# Editing an antibody Fv against a phosphopantetheine-binding protein

The site on this Actinomycetes phosphopantetheine-binding protein is a mostly helical surface where hydrophobic side chains lie among acidic, basic and small polar ones. A binder has to fit that mixed surface while compensating for the water it strips from polar groups. All structures and outcomes here come from computation, not experiment.

Target sequence: MHEEVRAVLRTVPKLAGVVDTLPVDADLWAAGMDSLTSVHVMVRLEDHFDLQFSEDALTRDTFGSIQAIAAAVSAVVASREGVTR

Starting Fv: VH: QVQLKESGPGLVAPSQSLSITCTVSGFSLTTHTINWVRQPPGKGLEWLGMIDFEGETDYNSALKSRLSISKDNSKSQVFLKMNSLHTDDTARYYCARLTNSFAFYWGQGTTLTVSS VL: DIQMTQSPASLSASVGETVTITCRASGNIDKYLAWYQQKQGKSPQLLVYYASSRADGVPSRFSGSGSGTQYSLKINSLQPEDFGSYYCQHSLVYPLTFGGGTKLEIK

The two are predicted to dock like this:
């Protein structure tokens, strides 16, 4: 999951120069994330994983790190699969 | 239900200052960015600036020296202030929420007339 | 800053015709482009986002297309309620600039 998220972040111009060397828990906002970039990231994640985030997912915490993003993606994927149980 | 409503003074003399309030409901200012746009009568849309969910701001460079955007998250209010008004500042002023779709959800707008 | 060049500035057409409005960005905006309709006296309303996705409730006669620096809004089978002004806007980086607008009038 983390490496798929890193691949998505690599496509975002403002983050592309740093994401390959960032630890998964590093602060993305310190590394160049901002509110507009987080919306770009959200849309690219939705396309890549074929999912939809809720409106309230657009927070600093959700996009705080590769690890935080991966957790948010996994939670949405799990809720779709949880319906089949 | 998402709503944005602008309120302002309507009529202001040149050289004075403008203060417009955007009151929002149906969403939180701690999770959404608010943008300001104006439209002079019969003319196009001009982006003025924004305040994001963290409180960081950015401004139209041509107007930056005269603009200030702030907010009060607990009151669900965003404030646009503009100093040293000219008659060219006559316009309809909008606040808008940036959505997950990279598009604006617009308020109704409020008209400012700058005239003696 | 990215500048948006919108054309035509005005357009007259008859009901039932098909019209196309274009926007050109001064740099690549990666489909981060929206189209708005503004009827006289009203605030802008979203028609299309991310270059080609229609907003909820927008009739299928509206379609957006494009990539890179060149984008279009097409209105098939023009209806009386479609007259008004149309604006494009990019959302790649601040400032989030608009095209100059297109005034669509019914003949």
């Amino acid at each position: 999951m983390h490496e798929e998220v890193r691949a998505v972040l690599r496509t975002v111009p403002k983050l592309a120069g740093v994401v390959d060397t960032l630890p998964v828990d590093a602060d993305l906002w310190a590394a160049g994330m901002d509110s507009l970039t987080s919306v770009h990231v959200m849309v690219r994640l939705e396309d890549h994983f074929d999912l939809q985030f809720s409106e309230d997912a657009l927070t600093r915490d959700t996009f705080g790190s590769i690890q935080a993003i991966a957790a948010a993606v996994s939670a949405v994927v799990a809720s779709r699969e949880g319906v089949t149980r | 239900q998402v709503q944005l409503k602008e309120s302002g003074p309507g009529l202001v003399a040149p050289s004075q200052s403008l203060s417009i309030t955007c009151t929002v409901s149906g969403f939180s200012l701690t999770t959404h960015t608010i943008n300001w746009v104006r439209q002079p009568p019969g003319k196009g849309l001009e982006w003025l600036g924004m305040i994001d969910f963290e409180g960081e701001t950015d401004y139209n460079s041509a107007l930056k020296s005269r603009l200030s955007i702030s907010k009060d998250n607990s009151k669900s209010q965003v404030f646009l202030k503009m100093n040293s008004l000219h008659t060219d500042d006559t316009a309809r002023y909008y606040c808008a929420r940036l959505t997950n779709s990279f598009a604006f959800y617009w308020g109704q707008g409020t008209t400012l007339t700058v005239s003696s | 800053d990215i500048q948006m060049t919108q054309s035509p500035a005005s357009l007259s057409a008859s009901v039932g015709e098909t019209v196309t409005i274009t926007c050109r960005a001064s740099g690549n905006i990666d489909k981060y482009l929206a189209w708005y309709q503004q009827k006289q006296g009203k605030s802008p309303q979203l028609l299309v986002y991310y270059a080609s996705s229609r907003a909820d409730g927008v009739p299928s006669r509206f379609s957006g297309s494009g990539s890179g620096t060149q984008y279009s809004l097409k209105i098939n089978s023009l209806q009386p309620e479609d007259f008004g002004s149309y604006y494009c806007q990019h959302s790649l980086v601040y400032p989030l600039t608009f095209g100059g607008g297109t005034k669509l009038e019914i003949k």

Binder residues are marked HC (heavy chain) or LC (light chain), and unmarked residues belong to the target. Numbering is sequential along each chain. Each candidate is made from the parent sequence, the best design so far, and compared with it.

1. The first candidate carries HC T31R in CDR-H1 and LC Y94S in CDR-L3. The threonine only grazes D56, L58 and T59, while the tyrosine rests on L36. Following these edits, the target is predicted to be bound better, and both are kept. HC R31 forms a salt bridge with E46, lies against Q52 and L58, and hydrogen-bonds to the backbone of target F53. LC S94 hardly reaches L36, which HC M50 now meets. The arginine's reach and charge plausibly help, though neither edit is tested alone.

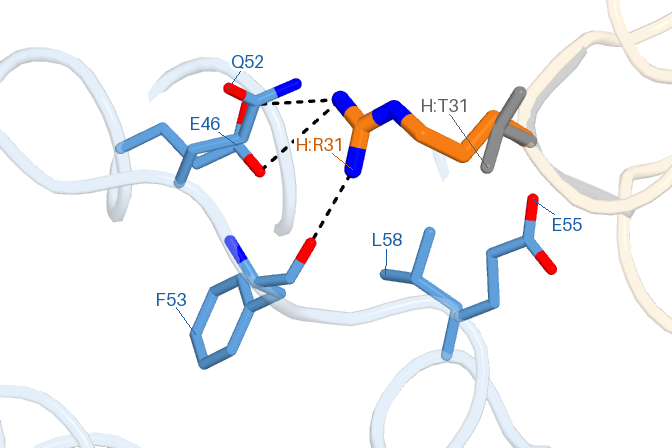
HC T31R near target E46, Q52, F53, E55 and L58, with the old binder laid onto the new pose (old side chain gray, new orange, target residues blue). Only one of the repeated predictions is pictured each time, with dashes for its possible hydrogen bonds; the text counts only contacts that most of the models share.

2. HC D58H replaces a CDR-H2 acid close to the like-charged D34, and LC Y32W replaces a CDR-L1 tyrosine that touches H40 and hydrogen-bonds to R44. Swapping these in is expected to leave a weaker binder, so the parent sequence stands. The histidine makes no steady contact, and the tryptophan meets H40 and V43. Losing the R44 bond may outweigh any relief of repulsion.

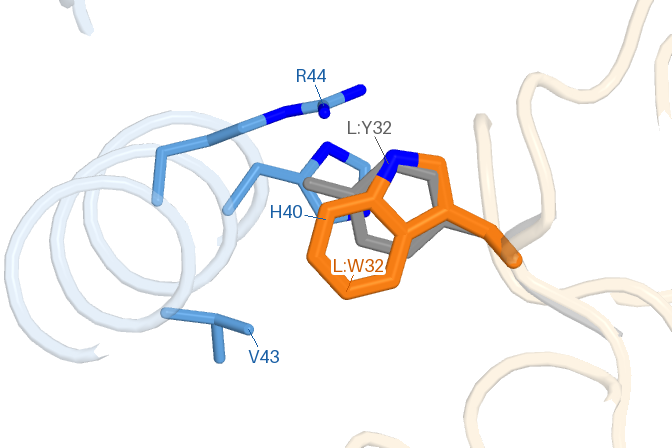
LC Y32W near target H40, V43 and R44, with the old binder laid onto the new pose.

3. HC T30L changes a CDR-H1 threonine hydrogen-bonded to E55, and HC L98I changes a CDR-H3 leucine that skims L36 and V39. With these edits, predicted affinity increases greatly, and both enter the parent sequence. HC L30 touches E55 without the bond, and HC I98 stays peripheral. HC T33 gains V39, while HC D52 and HC F53 gain S38, so the benefit may come from better seating of neighboring residues.

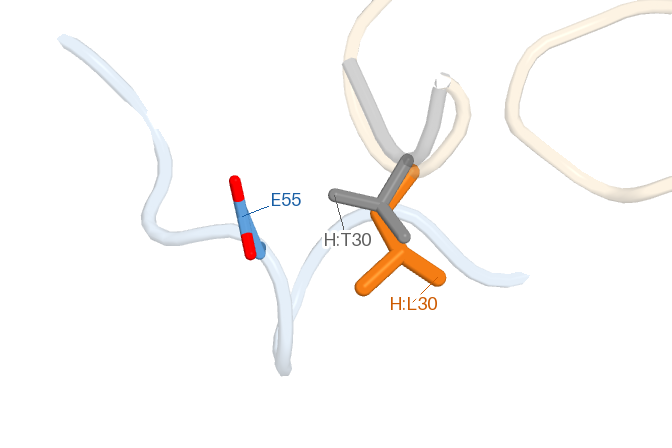
HC T30L beside target E55.

4. HC F53L alters a CDR-H2 ring nestled among S38, V39, M42, L58 and F63, and HC F102K alters a CDR-H3 ring against V39, H40 and V43. Following these edits, the target is predicted to be bound far worse, and neither is kept. The Fv adopts a different pose, with the lysine paired to E46. Removing two aromatic contacts probably undermines the earlier fit.

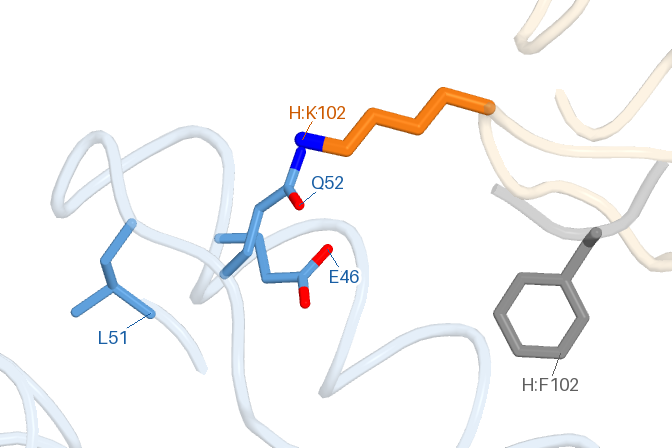
HC F102K near target E46, L51 and Q52, with the old binder laid onto the new pose.

5. LC L96K replaces a CDR-L3 leucine that leans on L36. Swapping in lysine is expected to leave a much weaker binder, and the edit is dropped. No reliable pose emerges, probably because a charge is costly to bury against L36.

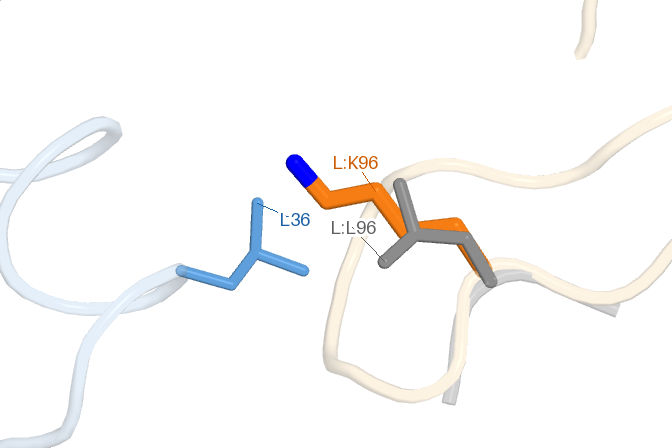
LC L96K beside target L36, with the candidate laid onto the earlier pose.

6. HC E54M changes a CDR-H2 glutamate that lies against W29, T59 and R60 and hydrogen-bonds to S38. With this edit, computed affinity increases, and the candidate becomes the parent sequence. Methionine gives up the bond, keeps the other three partners and adds F63. A flexible, nonpolar side chain seems to suit these aromatic surroundings better than a carboxylate.

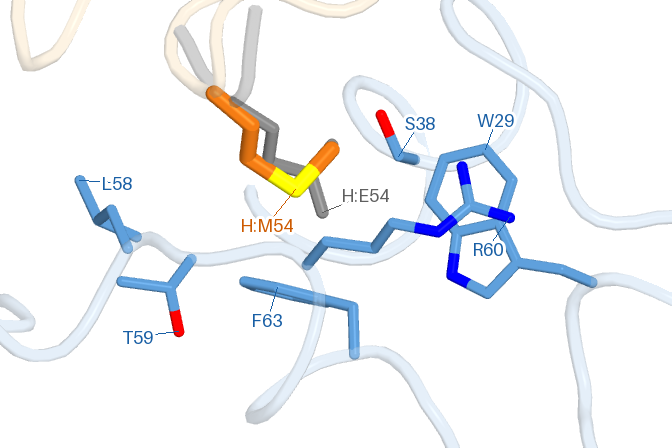
HC E54M among target W29, S38, L58, T59, R60 and F63.

7. HC I98N replaces an isoleucine that only brushes L36 and V39. Following this edit, the target is predicted to be bound about as well as by the parent sequence, which is retained. Asparagine just reaches V39, and nearby contacts are both gained and lost. The position is probably too marginal for its polarity to matter much.

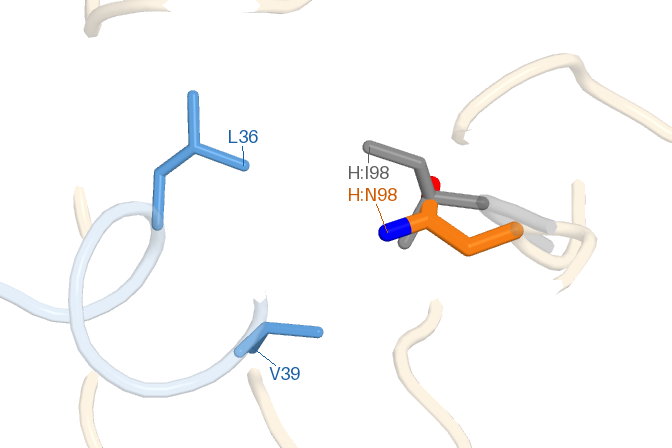
HC I98N near target L36 and V39.

8. HC M54Y replaces the methionine against W29, T59, R60 and F63, and LC V93F replaces a CDR-L3 valine grazing K14 and L36. Swapping these in is expected to leave a much weaker binder, and both are dropped. The phenylalanine remains marginal. The tyrosine hydrogen-bonds to S38 but loses R60 and F63, and HC M50 leaves S35 and L36. A rigid ring may fit poorly where methionine can bend, although the LC edit could contribute.

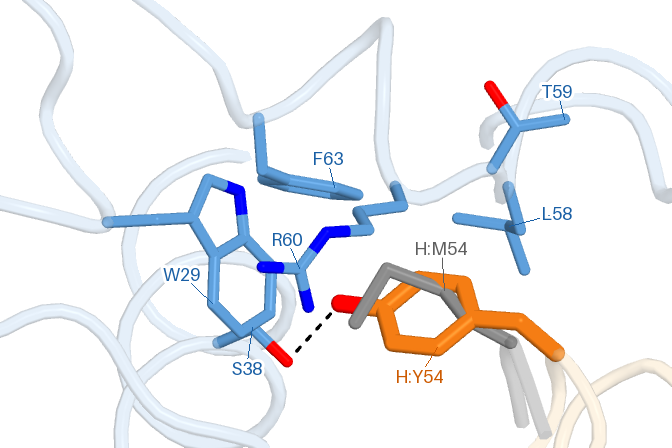
HC M54Y among target W29, S38, L58, T59, R60 and F63.

9. HC D52G removes a CDR-H2 side chain hydrogen-bonded to S35, and HC F102D replaces the ring on V39, H40 and V43. With these edits, predicted affinity stays roughly level, and the parent sequence is unchanged. Glycine scarcely meets S35, but the new aspartate hydrogen-bonds to H40, which may offset some of the lost contact.

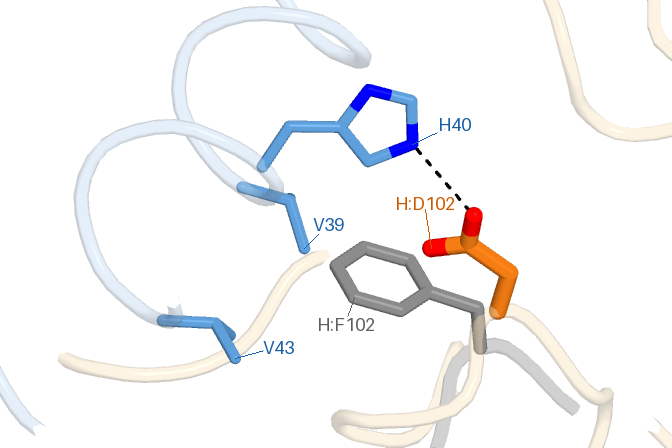
HC F102D near target V39, H40 and V43.

10. LC D30N changes a CDR-L1 aspartate at the fringe of P13, and LC L96K changes the leucine on L36. Following these edits, the target is predicted to be bound far worse, and neither is kept. Neither new residue holds a steady contact. Candidate 5 suggests that the lysine is enough to explain the loss.

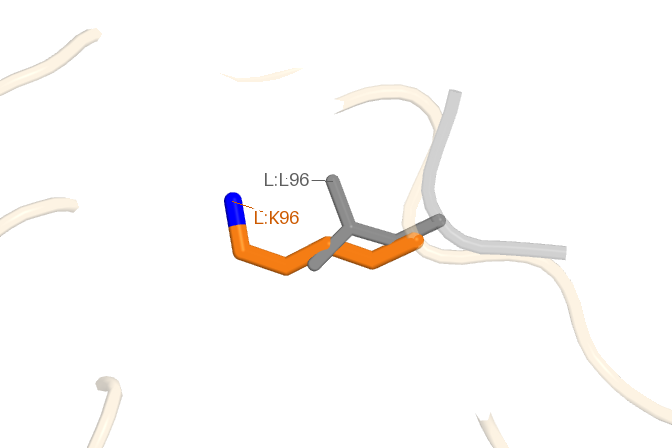
LC L96K, with the old binder laid onto the new pose and no target residue close enough to draw.

11. HC F53L alone replaces the ring touching S38, V39, M42, L58 and F63. Swapping in leucine is expected to leave a weaker binder, so phenylalanine stays. Of those partners, only L58 remains. Leucine is also hydrophobic, but apparently lacks the breadth to span this patch.

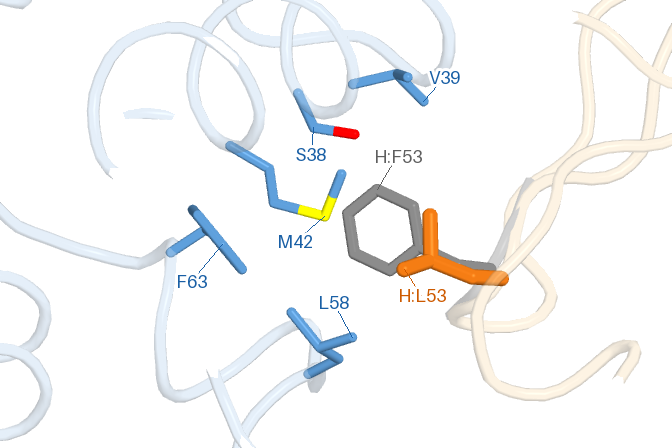
HC F53L among target S38, V39, M42, L58 and F63.

12. HC F102A trims the side chain on V39, H40 and V43, and LC L92Y enlarges a CDR-L3 residue on P13. With these edits, modelled affinity stays about the same, and the parent sequence stands. Alanine hardly reaches H40, while tyrosine keeps P13. New contacts from LC Y32 to P13 and LC V93 to K14 may compensate for the missing ring.

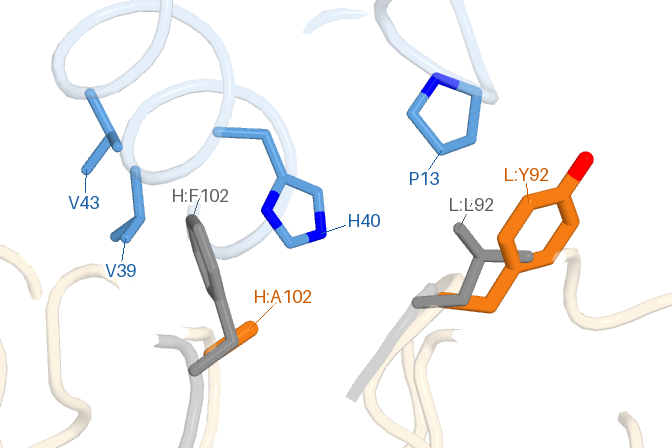
LC L92Y and HC F102A near target P13, V39, H40 and V43.

13. HC R31T and HC M54E restore two starting residues. The arginine engages E46, Q52, E55, L58 and the backbone of target F53, and the methionine touches W29, T59, R60 and F63. Following these edits, the target is predicted to be bound far worse, and both are dropped. The candidate finds no dependable pose, plausibly because the salt bridge and the nonpolar contact with F63 go together.

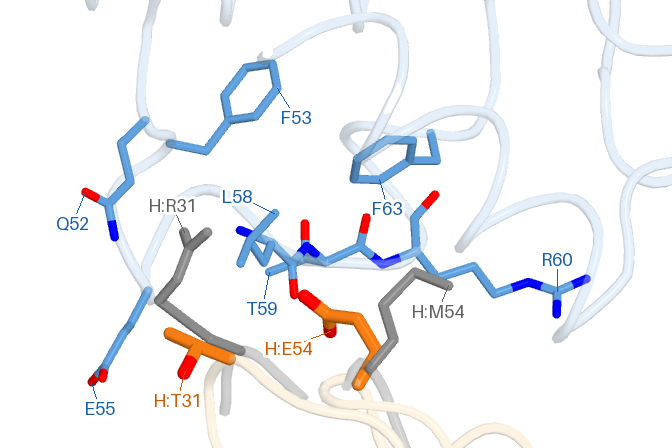
HC R31T and HC M54E near target Q52, F53, E55, L58, T59, R60 and F63, with the candidate laid onto the earlier pose.

14. HC L30Y replaces the leucine on E55, and HC F53L replaces the ring spanning S38, V39, M42, L58 and F63. Swapping these in is expected to leave a much weaker binder, and neither is kept. Tyrosine still meets E55, while HC L53 retains only L58. The missing ring probably explains part of the loss, but the contacts do not show why it exceeds that of candidate 11.

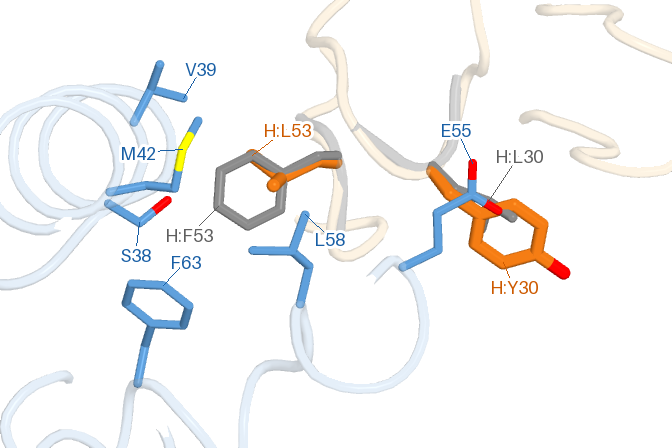
HC F53L and HC L30Y near target S38, V39, M42, E55, L58 and F63.

15. HC D58N neutralizes the acid near D34, and LC S94A changes a serine that skims L36. With these edits, predicted affinity decreases, and the parent sequence stands. Asparagine only brushes D34 and S35, and alanine stays at the edge of L36. These contacts do not explain the decline.

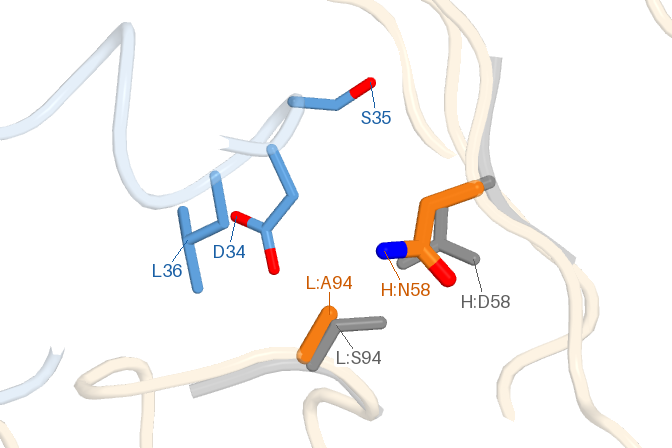
HC D58N and LC S94A near target D34, S35 and L36.

16. HC F53L changes the ring among S38, V39, M42, L58 and F63, and LC S94T changes the serine grazing L36. Following these edits, the target is predicted to be bound far worse, and both are dropped. Threonine settles against L36, but leucine holds only M42 and L58, and HC T33 loses V39. Reduced hydrophobic contact is a likely cause, though the threonine may add to it.

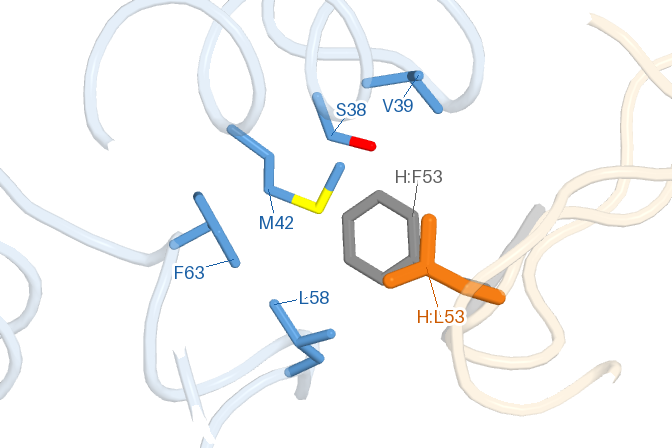
HC F53L among target S38, V39, M42, L58 and F63.

The best design overall is candidate 6, which carries HC T30L, HC T31R, HC E54M, HC L98I and LC Y94S. It is predicted to bind far better than the starting Fv, and its interface is modelled with confidence.

Final Fv: VH: QVQLKESGPGLVAPSQSLSITCTVSGFSLLRHTINWVRQPPGKGLEWLGMIDFMGETDYNSALKSRLSISKDNSKSQVFLKMNSLHTDDTARYYCARITNSFAFYWGQGTTLTVSS VL: DIQMTQSPASLSASVGETVTITCRASGNIDKYLAWYQQKQGKSPQLLVYYASSRADGVPSRFSGSGSGTQYSLKINSLQPEDFGSYYCQHSLVSPLTFGGGTKLEIK

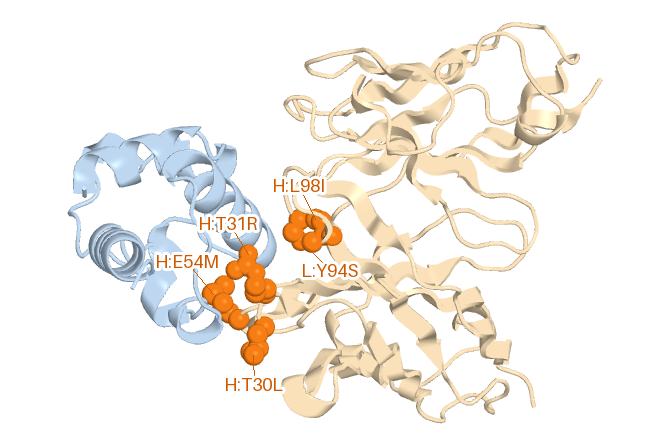
The final complex, with the target pale blue, the binder pale orange and side chains that differ from the start as orange spheres.

For this target, the predictions favor an interface led by the heavy chain. The clearest preferences are an aromatic ring at HC 53, spanning V39, M42, L58 and F63, and a flexible nonpolar side chain at HC 54, beside W29 and F63. On the light chain, they favor leucine at LC 96 against L36. Paired edits give less direct support for arginine at HC 31 reaching E46, leucine at HC 30, serine at LC 94, and tyrosine at LC 32 bonding to R44.

HC 98 tolerates asparagine, and HC 102 tolerates alanine or aspartate in the combinations tried. The predictions argue against lysine at LC 96, leucine at HC 53, and glutamate or possibly tyrosine at HC 54. Removing the acid at HC 58 brings no predicted gain in either pairing, despite its closeness to D34.